Scientist: The target is shikimate kinase from Lachnospiraceae: MNNIYLIGFMGCGKSTLAKNLAEALNMHCMDLDQLIEAKAGQSIRELFDEKGEEYFRDLETYYLKETSNLKNTIVSTGGGAVGREVNRQFLKAQMTFYLEWPFEVLYSRIAGDEKRPLSKSYEQLLELYQYRRALYEESAVYTIGCQDETPYLLVKKIIKLLQEK

The starting design is a 65-residue minibinder: EERWEEVFEEMLRRAKGANREELEKLRERLFFIMEVYIENGFYTEEFAEQAQRVYERLRRLFEEQ

Structure prediction before any mutation:
């Protein structure tokens, strides 16, 4: 199949893995949030400030579906894309991989020295993670259980699964 | 004034008297906004404090259900 989709909770390394996988497979790489910004001519911050989050969610749904017109492309989505049922149904029909990491690993990545406000959000983020986990599983053809893998090892795991398809 | 401040105030107003289904929708909305802000690097200390205020209000209302 021509396109591959990577989903997962924030901090799971979707964008980095997409770039590495695209390199290994000689494919294009597309970040959905970047696509939305390019098409709207505005940053996501500006879209939220001027039009609200529901408008961004509508763009997210529209452009997610538009990625089906791409060829030979690895697409990474924002963590919240699975929040809408229509998006989940689209992803189910694609070659979609869920990058499942333990919450503590993800939390340490997003709450490290870079983002001090998030150290006070542990309970909120844990609840969000628990809420989203079933939605990611529902949306994916494969769940890649991750523990401490490098992007290189994850690329090899995905390539092996694609060859067994 | 930031648009998220208006959104959070509206969410708090809607949470008053909300049933469980309405509270679930408000919580999901809060989570979506938080996640987008975190992923895109504009999750400020001020935003985090207000998001936590909304989260705690919703959580207490859920406990009252």

Where do they meet?

Colleague: The binder's second helix lies across the target's Met10 and Gly78–Gly80 loops, between a patch around target Phe48 and a helix bearing target Gln124, Glu127 and Leu128. The binder's third helix also meets that target helix. All structures and outcomes here are computed, with nothing measured experimentally.

Scientist: What happens on mutating binder isoleucine 38 to phenylalanine?

Colleague: Predicted binding is much weaker. Isoleucine nestles against target Met10 and Leu118. The ring keeps Met10 but trades Leu118 for target Ile110, Arg116, Ser121 and Leu125. Despite its reach, it is probably too bulky to sit comfortably.

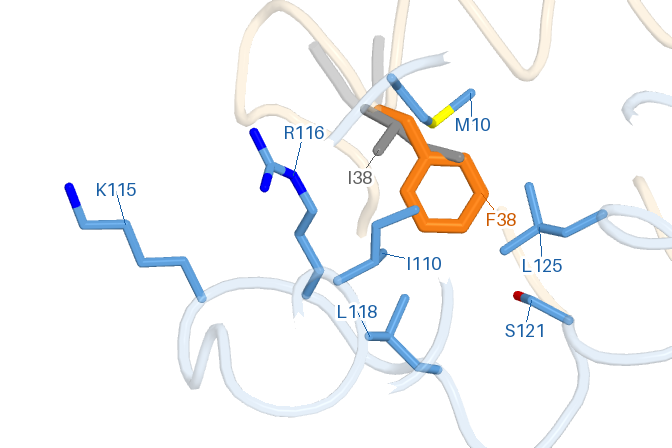
Isoleucine 38 to phenylalanine, with the old side chain gray, the new orange, and target residues including Met10, Arg116 and Leu118 blue. Dashes in these pictures mark polar contacts in a single prediction; some don't hold up in repeat predictions, and the text doesn't count them.

Scientist: What about asparagine 40 to glutamine, phenylalanine 42 to methionine, arginine 57 to alanine and phenylalanine 62 to methionine together?

Colleague: That variant is a poorer predicted binder. Position 40 now only grazes target Ile44, and position 42 leaves it while keeping target Arg45. Binder positions 57 and 62 have no lasting contact before or after. Binder Glu28 also loses its salt bridge to target Arg57, but no single mutation can be blamed.

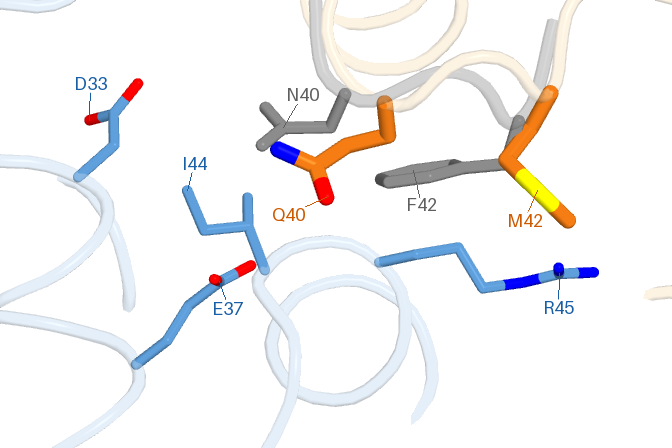
Asparagine 40 to glutamine and phenylalanine 42 to methionine, beside target Ile44 and Arg45.

Scientist: And glutamate 28 to glutamine?

Colleague: Predicted affinity is lower. Glutamine still rests against target Tyr131, but a neutral amide cannot keep the salt bridge with target Arg57. Since the size hardly changes, charge is the likely cause.

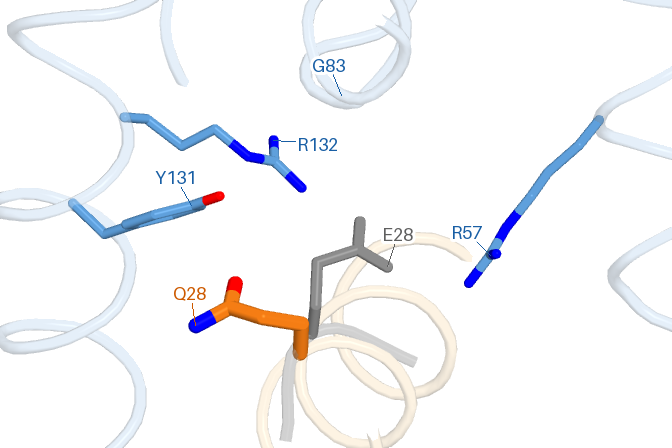
Glutamate 28 to glutamine, near target Arg57 and Tyr131.

Scientist: How does phenylalanine 31 to valine fare?

Colleague: The modelled interface deteriorates sharply. The ring lies against target Glu127 and Leu128, a surface valine may be too short to cover. The variant cannot be placed reliably, so its contacts are unknown.

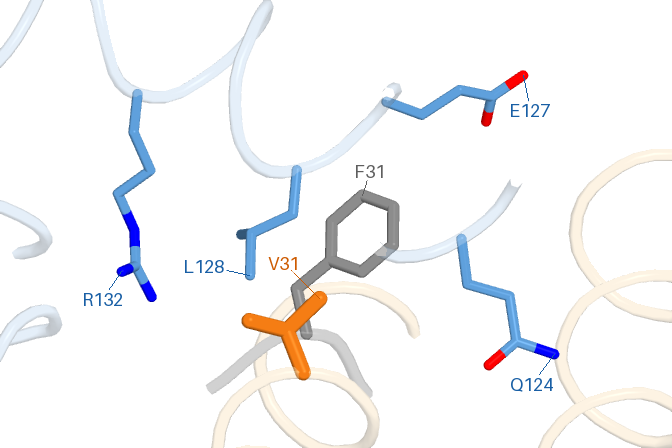
Phenylalanine 31 to valine, with target Glu127 and Leu128.

Scientist: What does valine 36 to tyrosine do?

Colleague: It is predicted to impair binding. Tyrosine retains target Phe48, reaches target Phe56 and hydrogen-bonds to target Glu60. However, binder Phe32 loses target Gly80 and binder Gln52 loses target Gln124, suggesting that accommodating the ring shifts the binder.

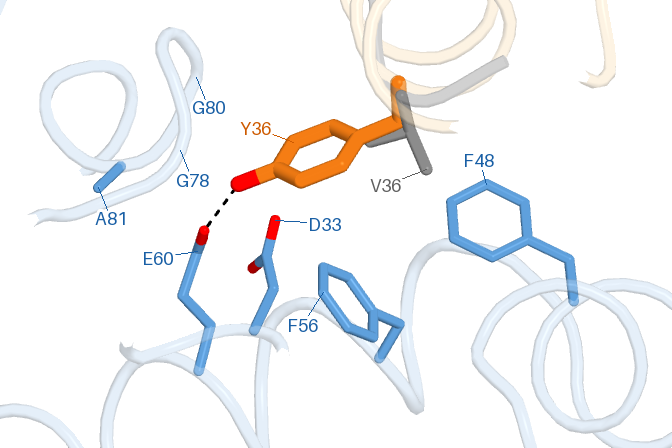
Valine 36 to tyrosine, among target Phe48, Phe56 and Glu60.

Scientist: And changing glutamate 39 to threonine?

Colleague: Predicted binding is weaker. Glutamate forms a salt bridge with target Lys14 and a hydrogen bond to the backbone of target Gly79, whereas the short, neutral threonine keeps only target Met10. Those polar bonds apparently outweigh any repulsion from nearby target Asp33.

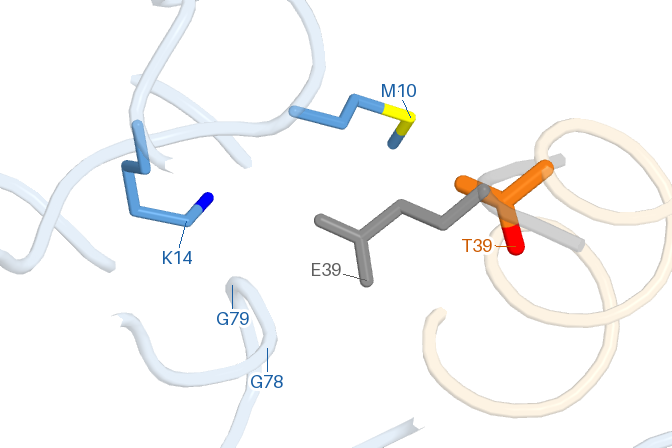
Glutamate 39 to threonine, beside target Met10, Lys14 and Gly79.

Scientist: What about arginine 27 to asparagine?

Colleague: This makes a poorer predicted binder. The salt bridge with target Glu127 becomes a hydrogen bond, and that acid probably prefers a long, positive partner.

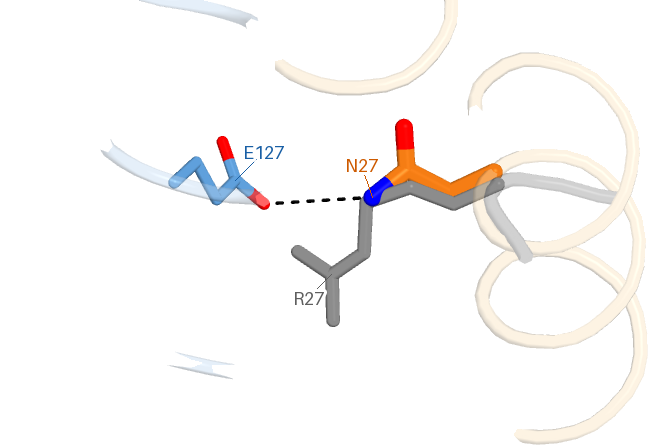
Arginine 27 to asparagine, with target Glu127.

Scientist: How about glutamate 28 to aspartate?

Colleague: Predicted affinity is about the same, so glutamate stays. The shorter acid gives up target Tyr131 but still pairs with target Arg57, supporting the idea that charge matters more than length here.

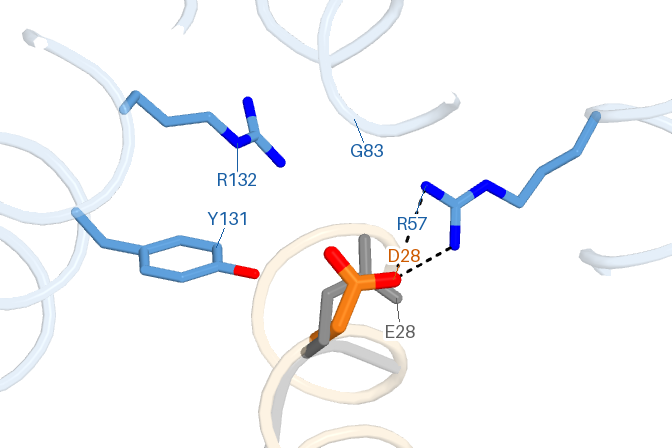
Glutamate 28 to aspartate, near target Arg57 and Tyr131.

Scientist: What follows from glycine 41 to tryptophan?

Colleague: Predicted affinity is far lower. This loop glycine only brushes target Lys115. Tryptophan leans against it, but the salt bridges to target Arg57 and Lys14 disappear. The turn may need glycine's backbone freedom or small size to keep the adjoining helix seated.

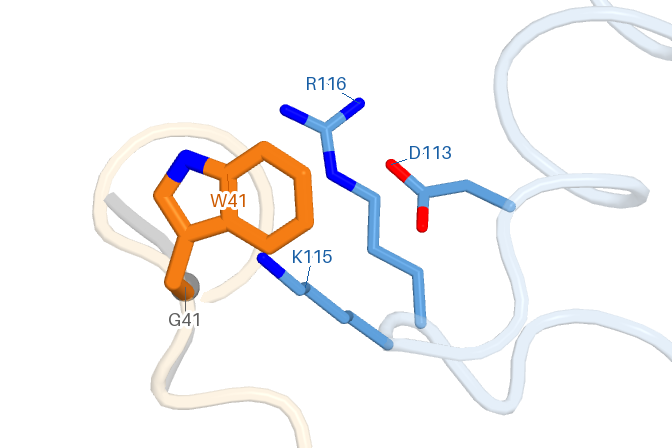
Glycine 41 to tryptophan, beside target Asp113, Lys115 and Arg116.

Scientist: And tyrosine 43 to asparagine?

Colleague: Predicted binding is essentially unchanged, and tyrosine is retained. Asparagine loses the hydrogen bond to target Ser121 and most contact with target Pro117 and Leu118. Possibly in compensation, binder Ala48 meets Pro117 and binder Arg59 pairs with target Glu123.

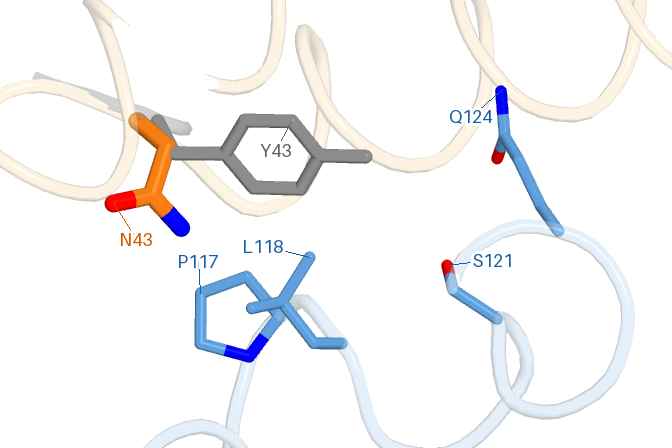
Tyrosine 43 to asparagine, with target Pro117, Leu118 and Ser121.

Scientist: What does glutamate 28 to alanine do?

Colleague: It is predicted to impair binding severely. Alanine reaches neither Arg57 nor Tyr131 on the target. Aspartate keeps the former and glutamine the latter, so losing both plausibly explains the larger penalty.

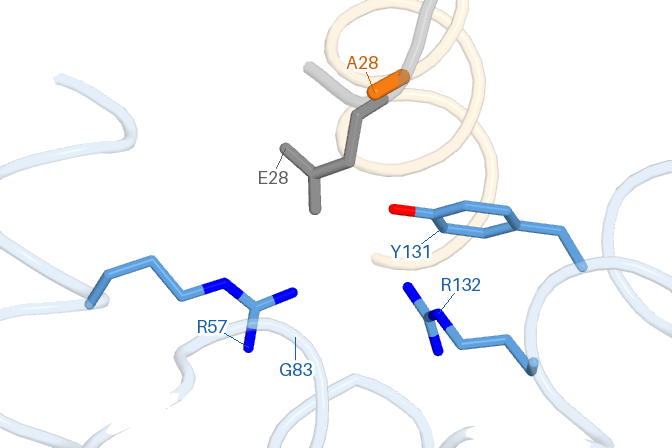
Glutamate 28 to alanine, near target Arg57 and Tyr131.

Scientist: How does tyrosine 55 to tryptophan fare?

Colleague: It gives a better predicted binder, replacing the starting design as the incumbent. Tryptophan preserves contact with target Gln124 and Glu127, including a hydrogen bond to Glu127, and extends to target Glu123. The broader ring seems to cover more of this helix while still supplying a donor.

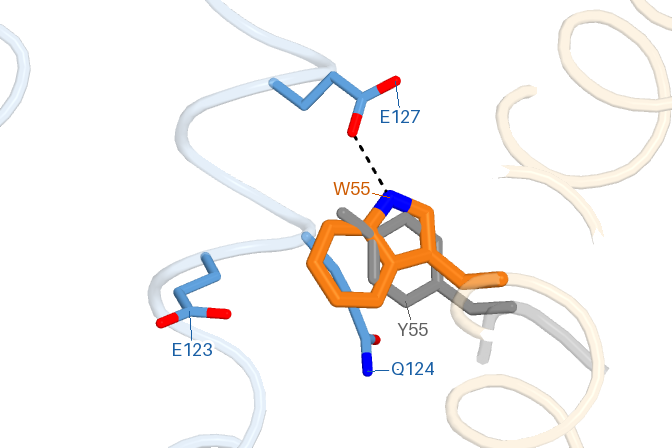
Tyrosine 55 to tryptophan, against target Glu123, Gln124 and Glu127.

Scientist: On that incumbent, what about asparagine 40 to lysine?

Colleague: Predicted affinity holds level, so the mutation is not kept. Asparagine skims target Asp33 and Ile44, while lysine settles against both and forms a salt bridge with Asp33. The cost of desolvating and ordering lysine may cancel that gain.

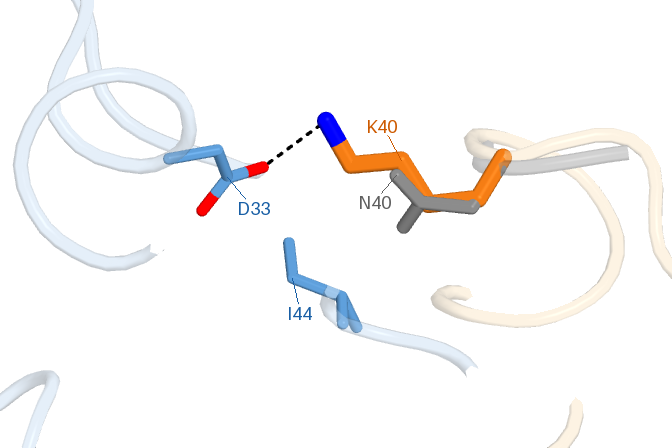
Asparagine 40 to lysine, beside target Asp33 and Ile44.

Scientist: And alanine 51 to serine?

Colleague: The modelled interface improves, and Ser51 joins Trp55 in the incumbent. Alanine has no stable contact, whereas serine hydrogen-bonds to target Gln124 through its side chain and backbone. Binder Glu28 also gains bonds to target Tyr131 and Arg132, though binder Glu35 loses its bond to target Gly80. The benefit may therefore reflect both the hydroxyl and a wider adjustment.

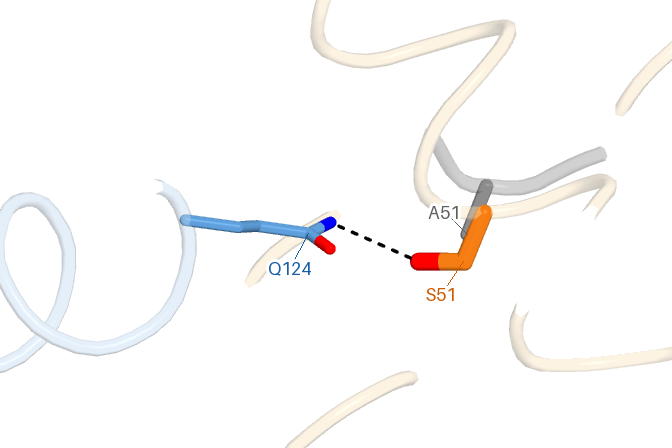
Alanine 51 to serine, with target Gln124.

Scientist: What about combining phenylalanine 32 to tyrosine, tyrosine 37 to phenylalanine, phenylalanine 42 to methionine and glutamine 52 to arginine?

Colleague: Predicted binding is stronger, and all four enter the incumbent. Binder Tyr32 gives up target Phe48 and Glu53 but hydrogen-bonds to target Glu60. Position 37 stays against target Phe48, and position 42 keeps target Arg45 while losing Ile44. Where glutamine made only glancing contact, binder Arg52 lies along target Lys120 and hydrogen-bonds to target Ser121. The new polar contacts could explain the gain, but no mutation is isolated.

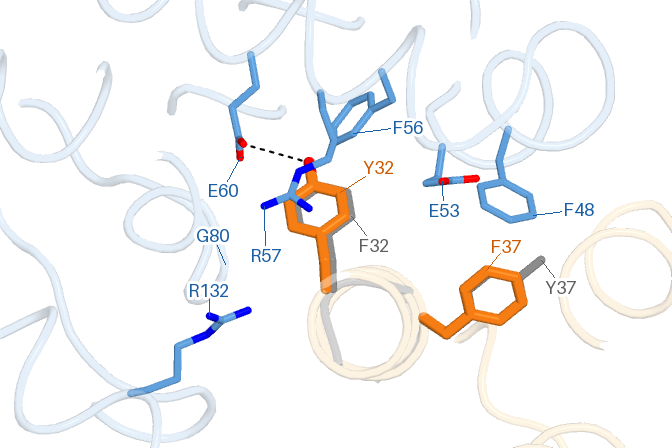
Phenylalanine 32 to tyrosine and tyrosine 37 to phenylalanine, among target Phe48, Phe56 and Glu60.

Scientist: How does asparagine 40 to lysine behave in this background?

Colleague: Again predicted binding hardly moves, and asparagine remains. Either side chain touches target Ile44, and this time lysine forms no salt bridge.

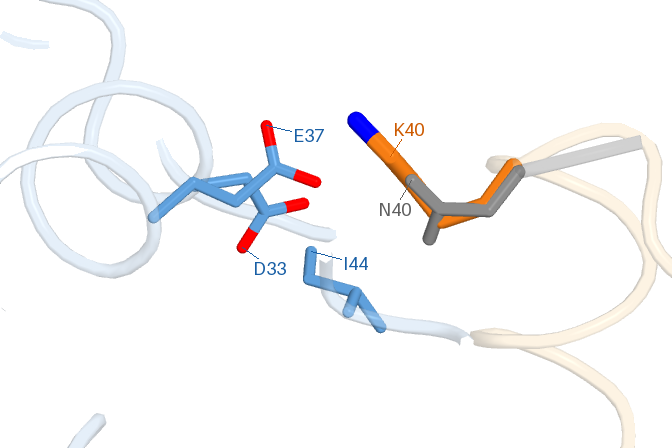
Asparagine 40 to lysine, near target Asp33, Glu37 and Ile44.

Scientist: And glutamate 35 to aspartate?

Colleague: The variant is a comparable predicted binder, so the incumbent stands. Aspartate touches target Gly80 instead of Leu128 but preserves the salt bridge with target Arg132, which may be this position's main job.

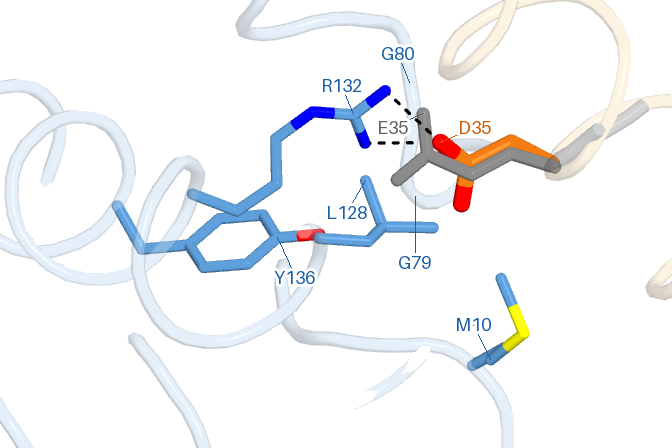
Glutamate 35 to aspartate, with target Gly80, Leu128 and Arg132.

Scientist: What happens with arginine 27 to alanine?

Colleague: The modelled interface deteriorates. Arginine pairs with target Glu127 and rests on target Tyr131, and alanine does neither. As with asparagine, the loss of charge and reach is the likely reason.

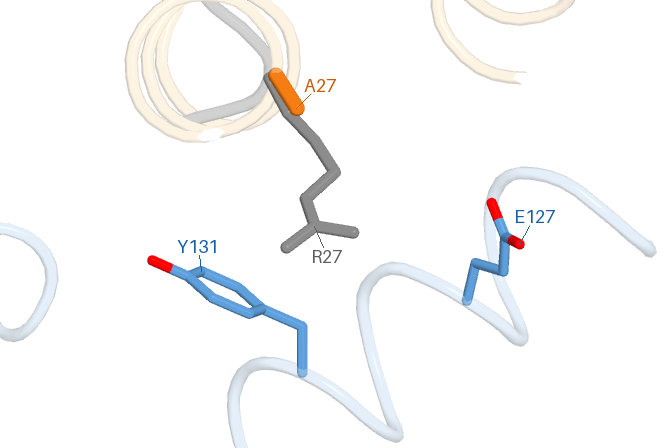
Arginine 27 to alanine, beside target Glu127 and Tyr131.

Scientist: Which design comes out best overall?

Colleague: The incumbent carrying Tyr32, Phe37, Met42, Ser51, Arg52 and Trp55. It is a far better predicted binder than the start, with a confidently modelled interface. Its sequence is: EERWEEVFEEMLRRAKGANREELEKLRERLFYIMEVFIENGMYTEEFAEQSRRVWERLRRLFEEQ

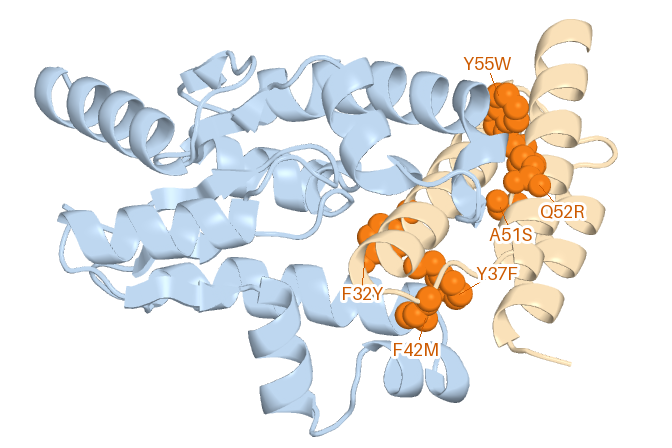
The final complex, with the target pale blue, the binder pale orange and side chains that differ from the start as orange spheres.

Scientist: So what does this target want from a binder?

Colleague: The predictions favor matched charges along the binder's second helix: arginine at 27 for target Glu127, an acid at 28 for target Arg57, and glutamate at 39 for target Lys14. Either acid serves at 35, opposite target Arg132. Among these, they favor phenylalanine at 31 over target Leu128 and isoleucine at 38 against target Met10.

On the third helix, they favor tryptophan at 55 and serine at 51, offering breadth and hydrogen bonds around target Gln124 and Glu127. Binder Tyr32, Phe37, Met42 and Arg52 are supported only as a set, while position 40 tolerates lysine and 43 tolerates asparagine. The changes to avoid are neutralizing 27, 28 or 39, shrinking 31, and putting large rings at 36, 38 or 41, where predicted binding weakens even though the new side chain touches more of the target.